Engineer: The target is a bacterial nucleotidyltransferase substrate binding protein of the HI0074 family: MLELTSLEKALSSLEQAIVRSQREPMDEEVRDSVIQRFEYSYELSWKMLKRQLEIDSPTPVSIDAMGFKEMIRESAERGLINNPESWFEYRRQRNMTSHAYNEAKAKQVYKTALVFIQDAKTLLQNLKQRNV

The starting antibody Fv is: VH: QVQLVQSGAEVKKPGASVKVSCKAFGYGSTDGVIHWVRQAPGQGLEWVGWIIIEIAFTNYAQKFQGRVTMTRDTSISTAYMELSRLRSDDTAVYYCARSVSYRSPLEIWGQGTMVTVSS VL: DIQMTQSPSSVSASVGDRVTIACRASESEDSSVNWYQQRPGKAPQLLIYAASRLQSGVPSRFSGSGSGTDFTLTINSLQPEDFATYYCQQGDFHNYTFGGGTKLEIK

Predicted starting complex, target first:
């Protein structure tokens, strides 16, 4: 049984920050708050997704051996996520935040967070259904 | 700018626990990630763990797993580190430090709290 | 876990010298290595982030470079205030590691 509380809190926090950023679109600090929450919401989504695949697999060690793209495609095949290509992009955008980045990159990551929240909420719902 | 002010020095006996506080001041003081980093006398920096303030999610160095607990109280902008079952080699200066994200550098450091463990 | 190996462990140099400090990660991850300066009796201070970016207020005589597993900190024209201990650091969601430190002493 997965513990989903941290992911729930992370996505709630991200959603609240997104709502505020849309009301205060010129506030760069609020935008940076969205980016921060995107980063750890992505990490927790990934952690829970990987853990669910391990639980569902008759051979959990095979999940541990998977590369990132393979694991994302397997997740889609098992109905945990809808669009693997979107999740490849979320990882790429998350990786941008580990480098010194400028205003243009911050805006790009911010826009990605606005799309990510919907896919992450879908994942959370799928995880909840599998752990009833 | 965020500033971090830590609680005062502690002297403890082996087997006891210590709880160090780290109060944040300034805009965004309830945001980000608080790390705890210790330094034994004459030694290098050793990461103990971090807490994501907004959601109270923690990650600890393996060495401290089972002995450390990191918490926070956002109503007073304060993070805590509690280390239990103290032994003499836990004697160190304990720093709190803040980053914007778990991947970001440690931009703001507290002044450090000396914890001495002796019989 | 990632290990960060820092060399040398100490270096003796004179005011005006150029010093280079190396840091090697046991695995190639991101190029996000940070450098900290710690003066005796003081908390560490961020010096360089993202391998090569100077933190605000840091003199231009400090520079950083590197990628993959190999990173360097260079101090051109050492000043008296630069005699301190320097640490490299790398971290992600799961792991956070400092190098062992390099003590820079006046010759």
């Amino acid at each position: 049984m997965l513990e989903l509380t941290s992911l729930e809190k992370a996505l709630s926090s991200l959603e609240q920050a997104i709502v505020r950023s849309q009301r205060e679109p010129m506030d760069e600090e609020v935008r940076d708050s969205v980016i921060q929450r995107f980063e750890y919401s992505y990490e927790l989504s990934w952690k829970m997704l990987k853990r669910q695949l391990e639980i569902d697999s008759p051979t959990p060690v095979s999940i541990d051996a998977m590369g990132f793209k393979e694991m994302i495609r397997e997740s889609a095949e098992r109905g945990l996520i809808n669009n693997p290509e979107s999740w490849f992009e979320y990882r790429r955008q998350r990786n941008m935040t580990s480098h010194a980045y400028n205003e243009a990159k911050a805006k790009q990551v911010y826009k990605t967070a606005l799309v990510f929240i919907q896919d992450a909420k879908t994942l959370l719902q799928n995880l909840k259904q599998r752990n009833v | 700018q965020v500033q971090l002010v830590q609680s005062g020095a502690e002297v403890k006996k082996p087997g006891a626990s210590v709880k160090v506080s780290c109060k944040a001041f300034g805009y965004g003081s309830t945001d980000g990630v608080i790390h705890w980093v210790r330094q034994a006398p004459g030694q290098g920096l050793e990461w103990v763990g971090w807490i994501i303030i907004e959601i109270a999610f923690t990650n600890y160095a393996q060495k401290f797993q089972g002995r450390v607990t990191m918490t926070r109280d956002t109503s007073i902008s304060t993070a805590y580190m509690e280390l239990s079952r103290l032994r003499s080699d836990d004697t160190a200066v304990y720093y709190c430090a803040r980053s914007v994200s778990y991947r970001s550098p440690l931009e703001i450091w507290g002044q450090g709290t000396m914890v001495t463990v002796s019989s | 876990d990632i290990q960060m190996t820092q060399s040398p462990s100490s270096v003796s140099a004179s005011v005006g010298d150029r010093v280079t400090i190396a840091c090697r990660a046991s695995e190639s991850e991101d190029s996000s290595v940070n450098w900290y300066q710690q003066r005796p009796g003081k908390a560490p201070q961020l010096l360089i982030y993202a391998a090569s970016r100077l933190q605000s207020g840091v003199p231009s005589r400090f520079s950083g470079s590197g990628s993959g597993t190999d990173f360097t900190l260079t101090i051109n024209s050492l000043q008296p205030e630069d005699f301190a201990t320097y640490y490299c650091q790398q971290g992600d969601f799961h792991n956070y590691t400092f190098g062992g430190g390099t003590k820079l002493e006046i010759k």

Analyst: All structures and binding outcomes here are computed predictions, not measurements.

Engineer: Numbering each chain sequentially, what does light-chain His94 to Phe do?

Analyst: This CDR-L3 histidine has no consistent target contact. The mutation brings a large predicted loss, and the antibody can no longer be placed reliably. Direct contacts don't explain why.

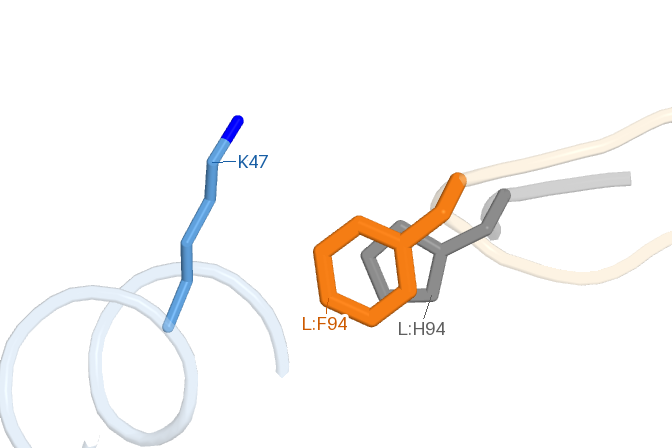
Light-chain His94 to Phe near target Lys47, with the old side chain gray, the new one orange and target residues blue. Each close-up shows one of several predicted models, with close polar atoms joined by dashes; the discussion ignores those that don't recur across predictions.

Engineer: What about heavy-chain Arg103 to Leu?

Analyst: This CDR-H3 arginine hydrogen-bonds to target Ser98 and lies against target Arg94, despite their like charges. Leucine is predicted to diminish binding sharply. No dependable binding mode emerges, perhaps because arginine's reach and hydrogen bonding outweigh the repulsion.

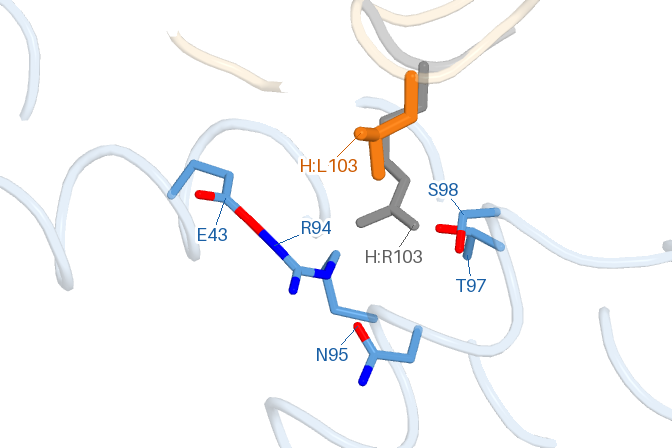
Heavy-chain Arg103 to Leu, with target Arg94, Thr97 and Ser98.

Engineer: And light-chain Arg53 to Asn?

Analyst: The arginine, in CDR-L2, only grazes target Ala100. This step is a predicted gain, so it enters the parent sequence. Asparagine makes no lasting target contact, leaving the benefit unexplained.

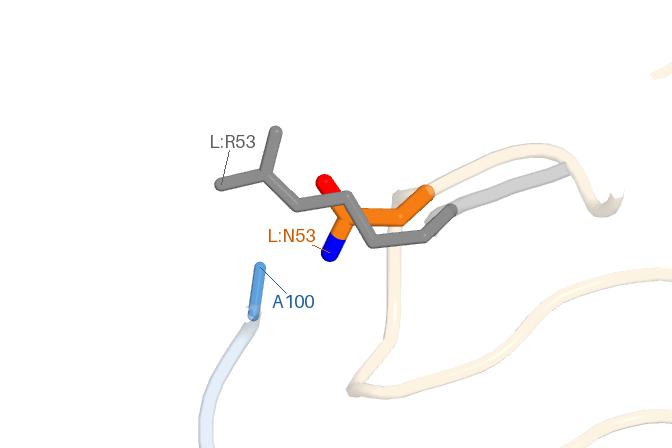
Light-chain Arg53 to Asn, with target Ala100.

Engineer: How does heavy-chain Gly32 to Tyr fare?

Analyst: The CDR-H1 glycine has marginal contact with target Gln36. Tyrosine is predicted to boost binding greatly and is carried forward. It too only brushes Gln36, but neighboring heavy-chain Asp31 gains a hydrogen bond to target Ser33 and a backbone hydrogen bond with target Gln36, while heavy-chain Tyr27 lets go of target Glu29. Replacing flexible glycine may settle the loop in a more useful shape.

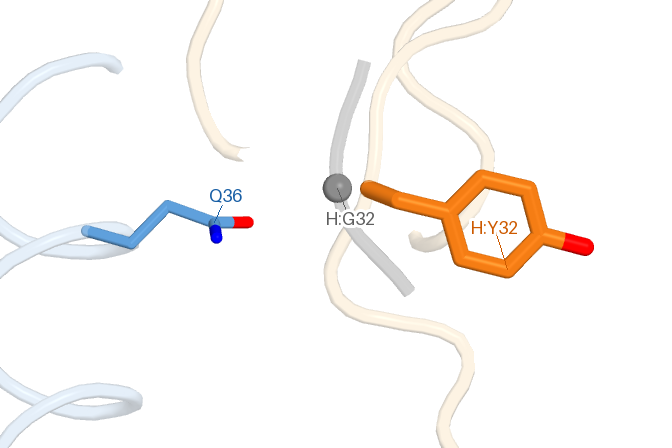
Heavy-chain Gly32 to Tyr, with target Gln36.

Engineer: What happens with heavy-chain Tyr102 to Asp?

Analyst: This CDR-H3 ring rests against target Glu39, Tyr40 and Glu43, and hydrogen-bonds to Glu43. The mutation is predicted to be strongly deleterious. Those contacts vanish and aspartate sits near Glu39, probably adding repulsion to the lost packing. A new hydrogen bond between light-chain Asp30 and target Asn95 doesn't compensate.

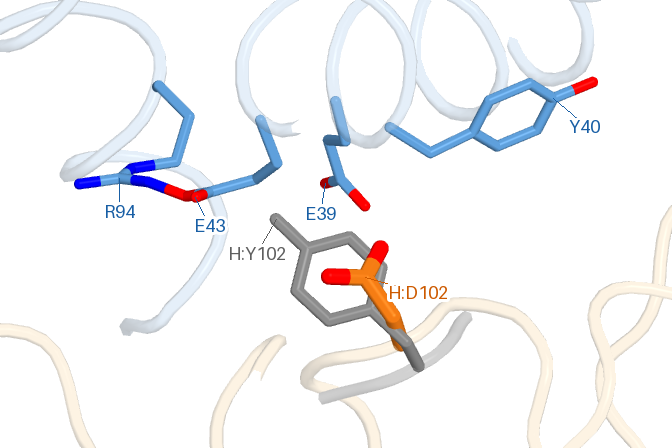
Heavy-chain Tyr102 to Asp, with target Glu39, Tyr40 and Glu43.

Engineer: And heavy-chain Ile52 to Val?

Analyst: The isoleucine, in CDR-H2, leans on target Tyr40. Valine gives a large predicted loss, with no trustworthy arrangement of the complex. Being one carbon smaller, it may fall short of the ring.

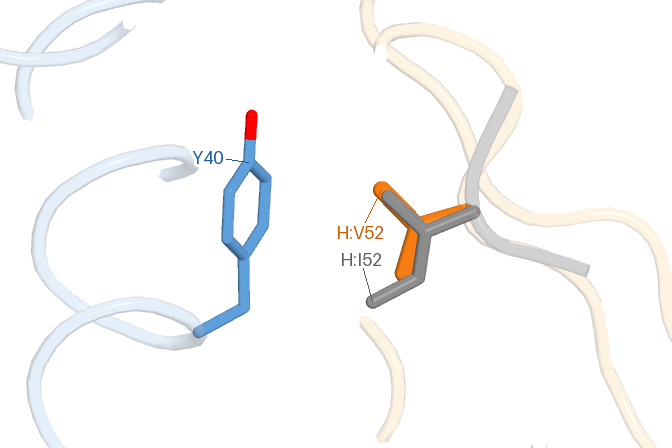
Heavy-chain Ile52 to Val, with target Tyr40.

Engineer: What about heavy-chain Ile55 to Val?

Analyst: This CDR-H2 residue nestles against target Lys9, Ala10 and Tyr40. Shortening it is predicted to diminish binding severely. The antibody's placement becomes uncertain, so I can only infer that isoleucine's full bulk is needed to fill this spot.

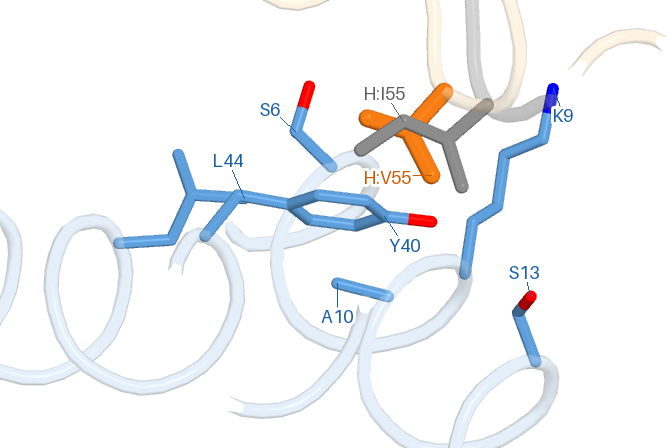
Heavy-chain Ile55 to Val, with target Lys9, Ala10 and Tyr40.

Engineer: How does heavy-chain Ser101 to His compare with the parent sequence?

Analyst: The CDR-H3 serine hydrogen-bonds to target Glu39. The step is a large predicted loss. Histidine keeps that bond and presses against target Gln36 and Glu39, but heavy-chain Asp31 loses its backbone bond with Gln36, and heavy-chain Tyr102 its packing against Glu39. The larger side chain may crowd its neighbors.

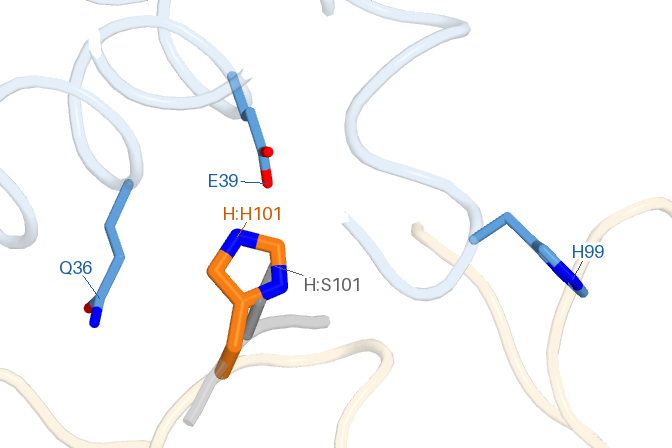
Heavy-chain Ser101 to His, with target Gln36, Glu39 and His99.

Engineer: And light-chain Tyr49 to Val?

Analyst: This framework tyrosine just skims target His99. The mutation is predicted to be neutral, and the parent sequence stands. Valine has no persistent target contact. Heavy-chain Asp31 and Val100 lose their backbone hydrogen bonds with target Gln36, while Val100 gains packing there, which may partly offset them.

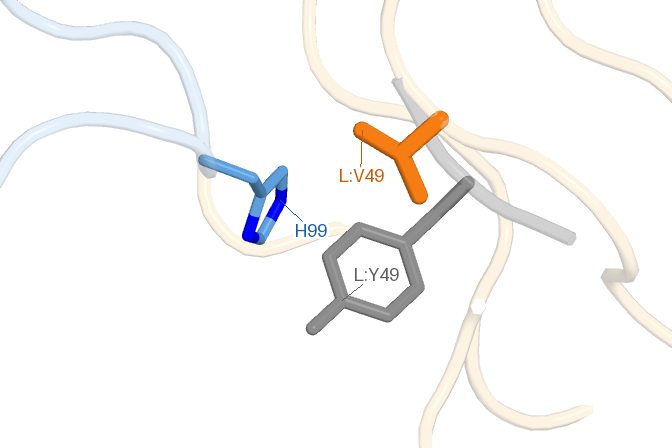
Light-chain Tyr49 to Val, with target His99.

Engineer: What does heavy-chain Phe57 to Glu do?

Analyst: The CDR-H2 phenylalanine sits against target Ser6 and Leu44. Glutamate is predicted to be deleterious. It still touches Leu44, hydrogen-bonds to Ser6 and forms a salt bridge with target Lys47, and light-chain Asp30 now meets target Asn95. These contacts apparently don't repay losing the ring and stripping water from a charged group.

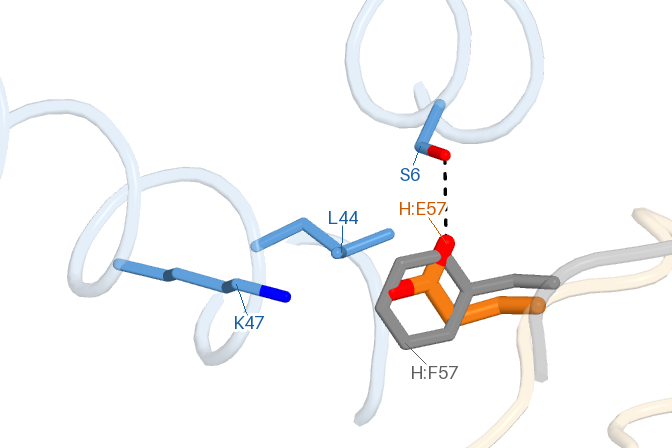
Heavy-chain Phe57 to Glu, with target Ser6, Leu44 and Lys47.

Engineer: What about heavy-chain Ile52 to Leu?

Analyst: The isoleucine's partner is again target Tyr40. Leucine is predicted to be neutral and isn't adopted. It preserves that packing, while light-chain Asp30 adds a hydrogen bond to target Asn95. Together with valine, this suggests size matters more here than branching.

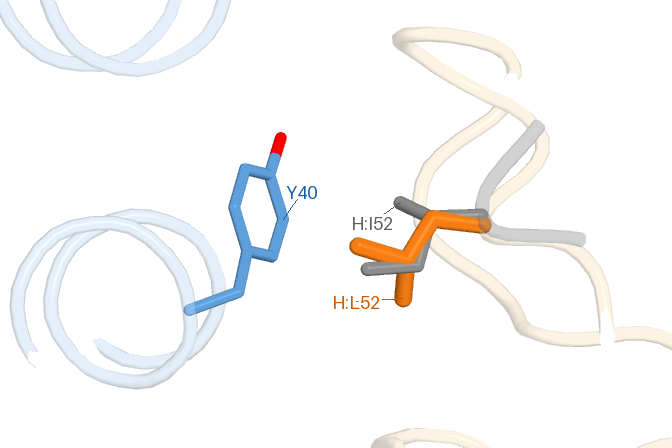
Heavy-chain Ile52 to Leu, with target Tyr40.

Engineer: And heavy-chain Phe57 to Tyr?

Analyst: In the parent sequence, the ring contacts target Ser6 and Leu44. Tyrosine is predicted to be beneficial and is kept. It retains both contacts and hydrogen-bonds to target Lys47. Unlike glutamate, it reaches the lysine without giving up aromatic packing, which likely explains the difference.

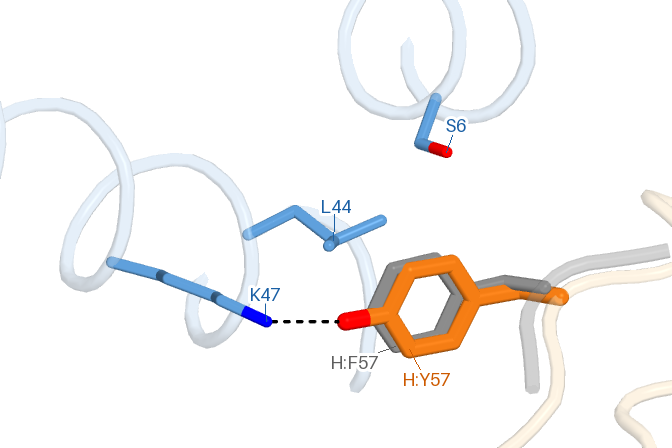
Heavy-chain Phe57 to Tyr, with target Ser6, Leu44 and Lys47.

Engineer: How does light-chain Ser32 to Leu fare?

Analyst: This CDR-L1 serine makes only glancing contact with target Ser98. Predicted binding is essentially unchanged, so serine stays. Leucine finds no regular partner on the target, suggesting a peripheral position.

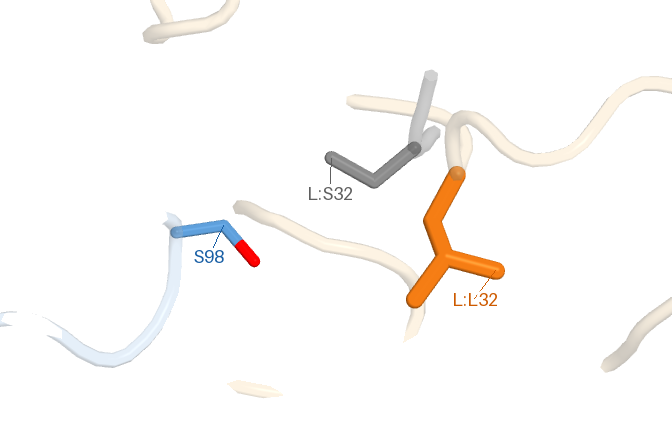
Light-chain Ser32 to Leu, with target Ser98.

Engineer: What happens with heavy-chain Asp31 to Tyr?

Analyst: This CDR-H1 aspartate forms a salt bridge with target Arg37, besides packing and hydrogen bonding with target Ser33 and Gln36. The result is a large predicted loss. Tyrosine touches Ser33 and Arg37 and hydrogen-bonds to the latter, but the salt bridge and Gln36 contacts disappear. Heavy-chain Glu54 also loses packing against Arg37, and heavy-chain Val100 trades its backbone bond with Gln36 for packing. A compact acid probably suits this site better.

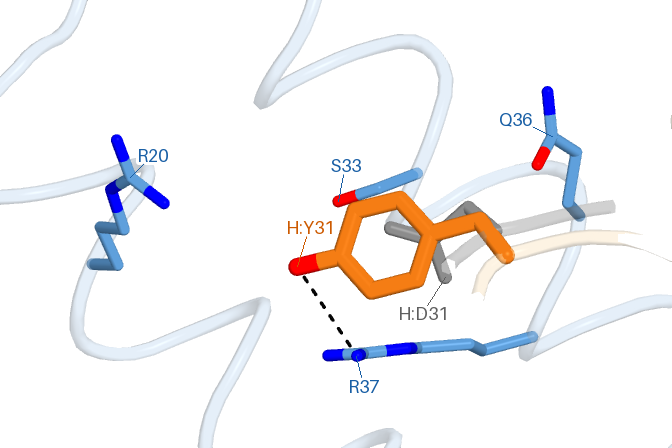
Heavy-chain Asp31 to Tyr, with target Ser33, Gln36 and Arg37.

Engineer: Which design comes out best overall?

Analyst: It combines light-chain Arg53 to Asn with heavy-chain Gly32 to Tyr and Phe57 to Tyr, for a large predicted gain over the start and a confidently modelled interface: VH: QVQLVQSGAEVKKPGASVKVSCKAFGYGSTDYVIHWVRQAPGQGLEWVGWIIIEIAYTNYAQKFQGRVTMTRDTSISTAYMELSRLRSDDTAVYYCARSVSYRSPLEIWGQGTMVTVSS VL: DIQMTQSPSSVSASVGDRVTIACRASESEDSSVNWYQQRPGKAPQLLIYAASNLQSGVPSRFSGSGSGTDFTLTINSLQPEDFATYYCQQGDFHNYTFGGGTKLEIK

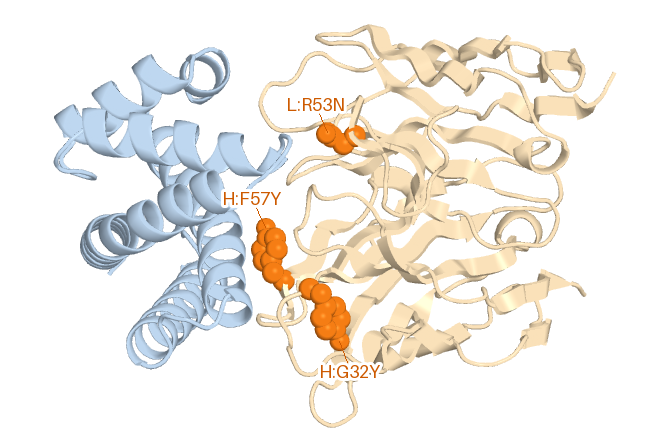
The final complex, with the target pale blue, the antibody pale orange and side chains that differ from the start as orange spheres.

Engineer: So what does this target want from a binder?

Analyst: The predictions favor heavy-chain loops fitted closely to its helices. On the heavy chain, that means Ile or Leu at 52 and Ile55 against target Tyr40, Tyr57 spanning target Ser6, Leu44 and Lys47, and a small Ser101 and aromatic Tyr102 at the target's Glu39 and Glu43 patch. They also favor heavy-chain Asp31 facing target Arg37, tyrosine over glycine at heavy-chain 32, and heavy-chain Arg103 reaching target Arg94, Thr97 and Ser98.

In the final model, heavy-chain Glu54 also pairs with target Arg37, light-chain Asp30 pairs with target Arg91 and Arg94, and light-chain Phe93 covers target Glu43 and Leu44, though no step tests these. Light-chain Asn53 and His94 are favored without steady contacts.

On the heavy chain, the predictions argue against shortening either isoleucine to valine, putting acids at 57 or 102, placing bulky rings at 31 or 101, and swapping Arg103 for leucine.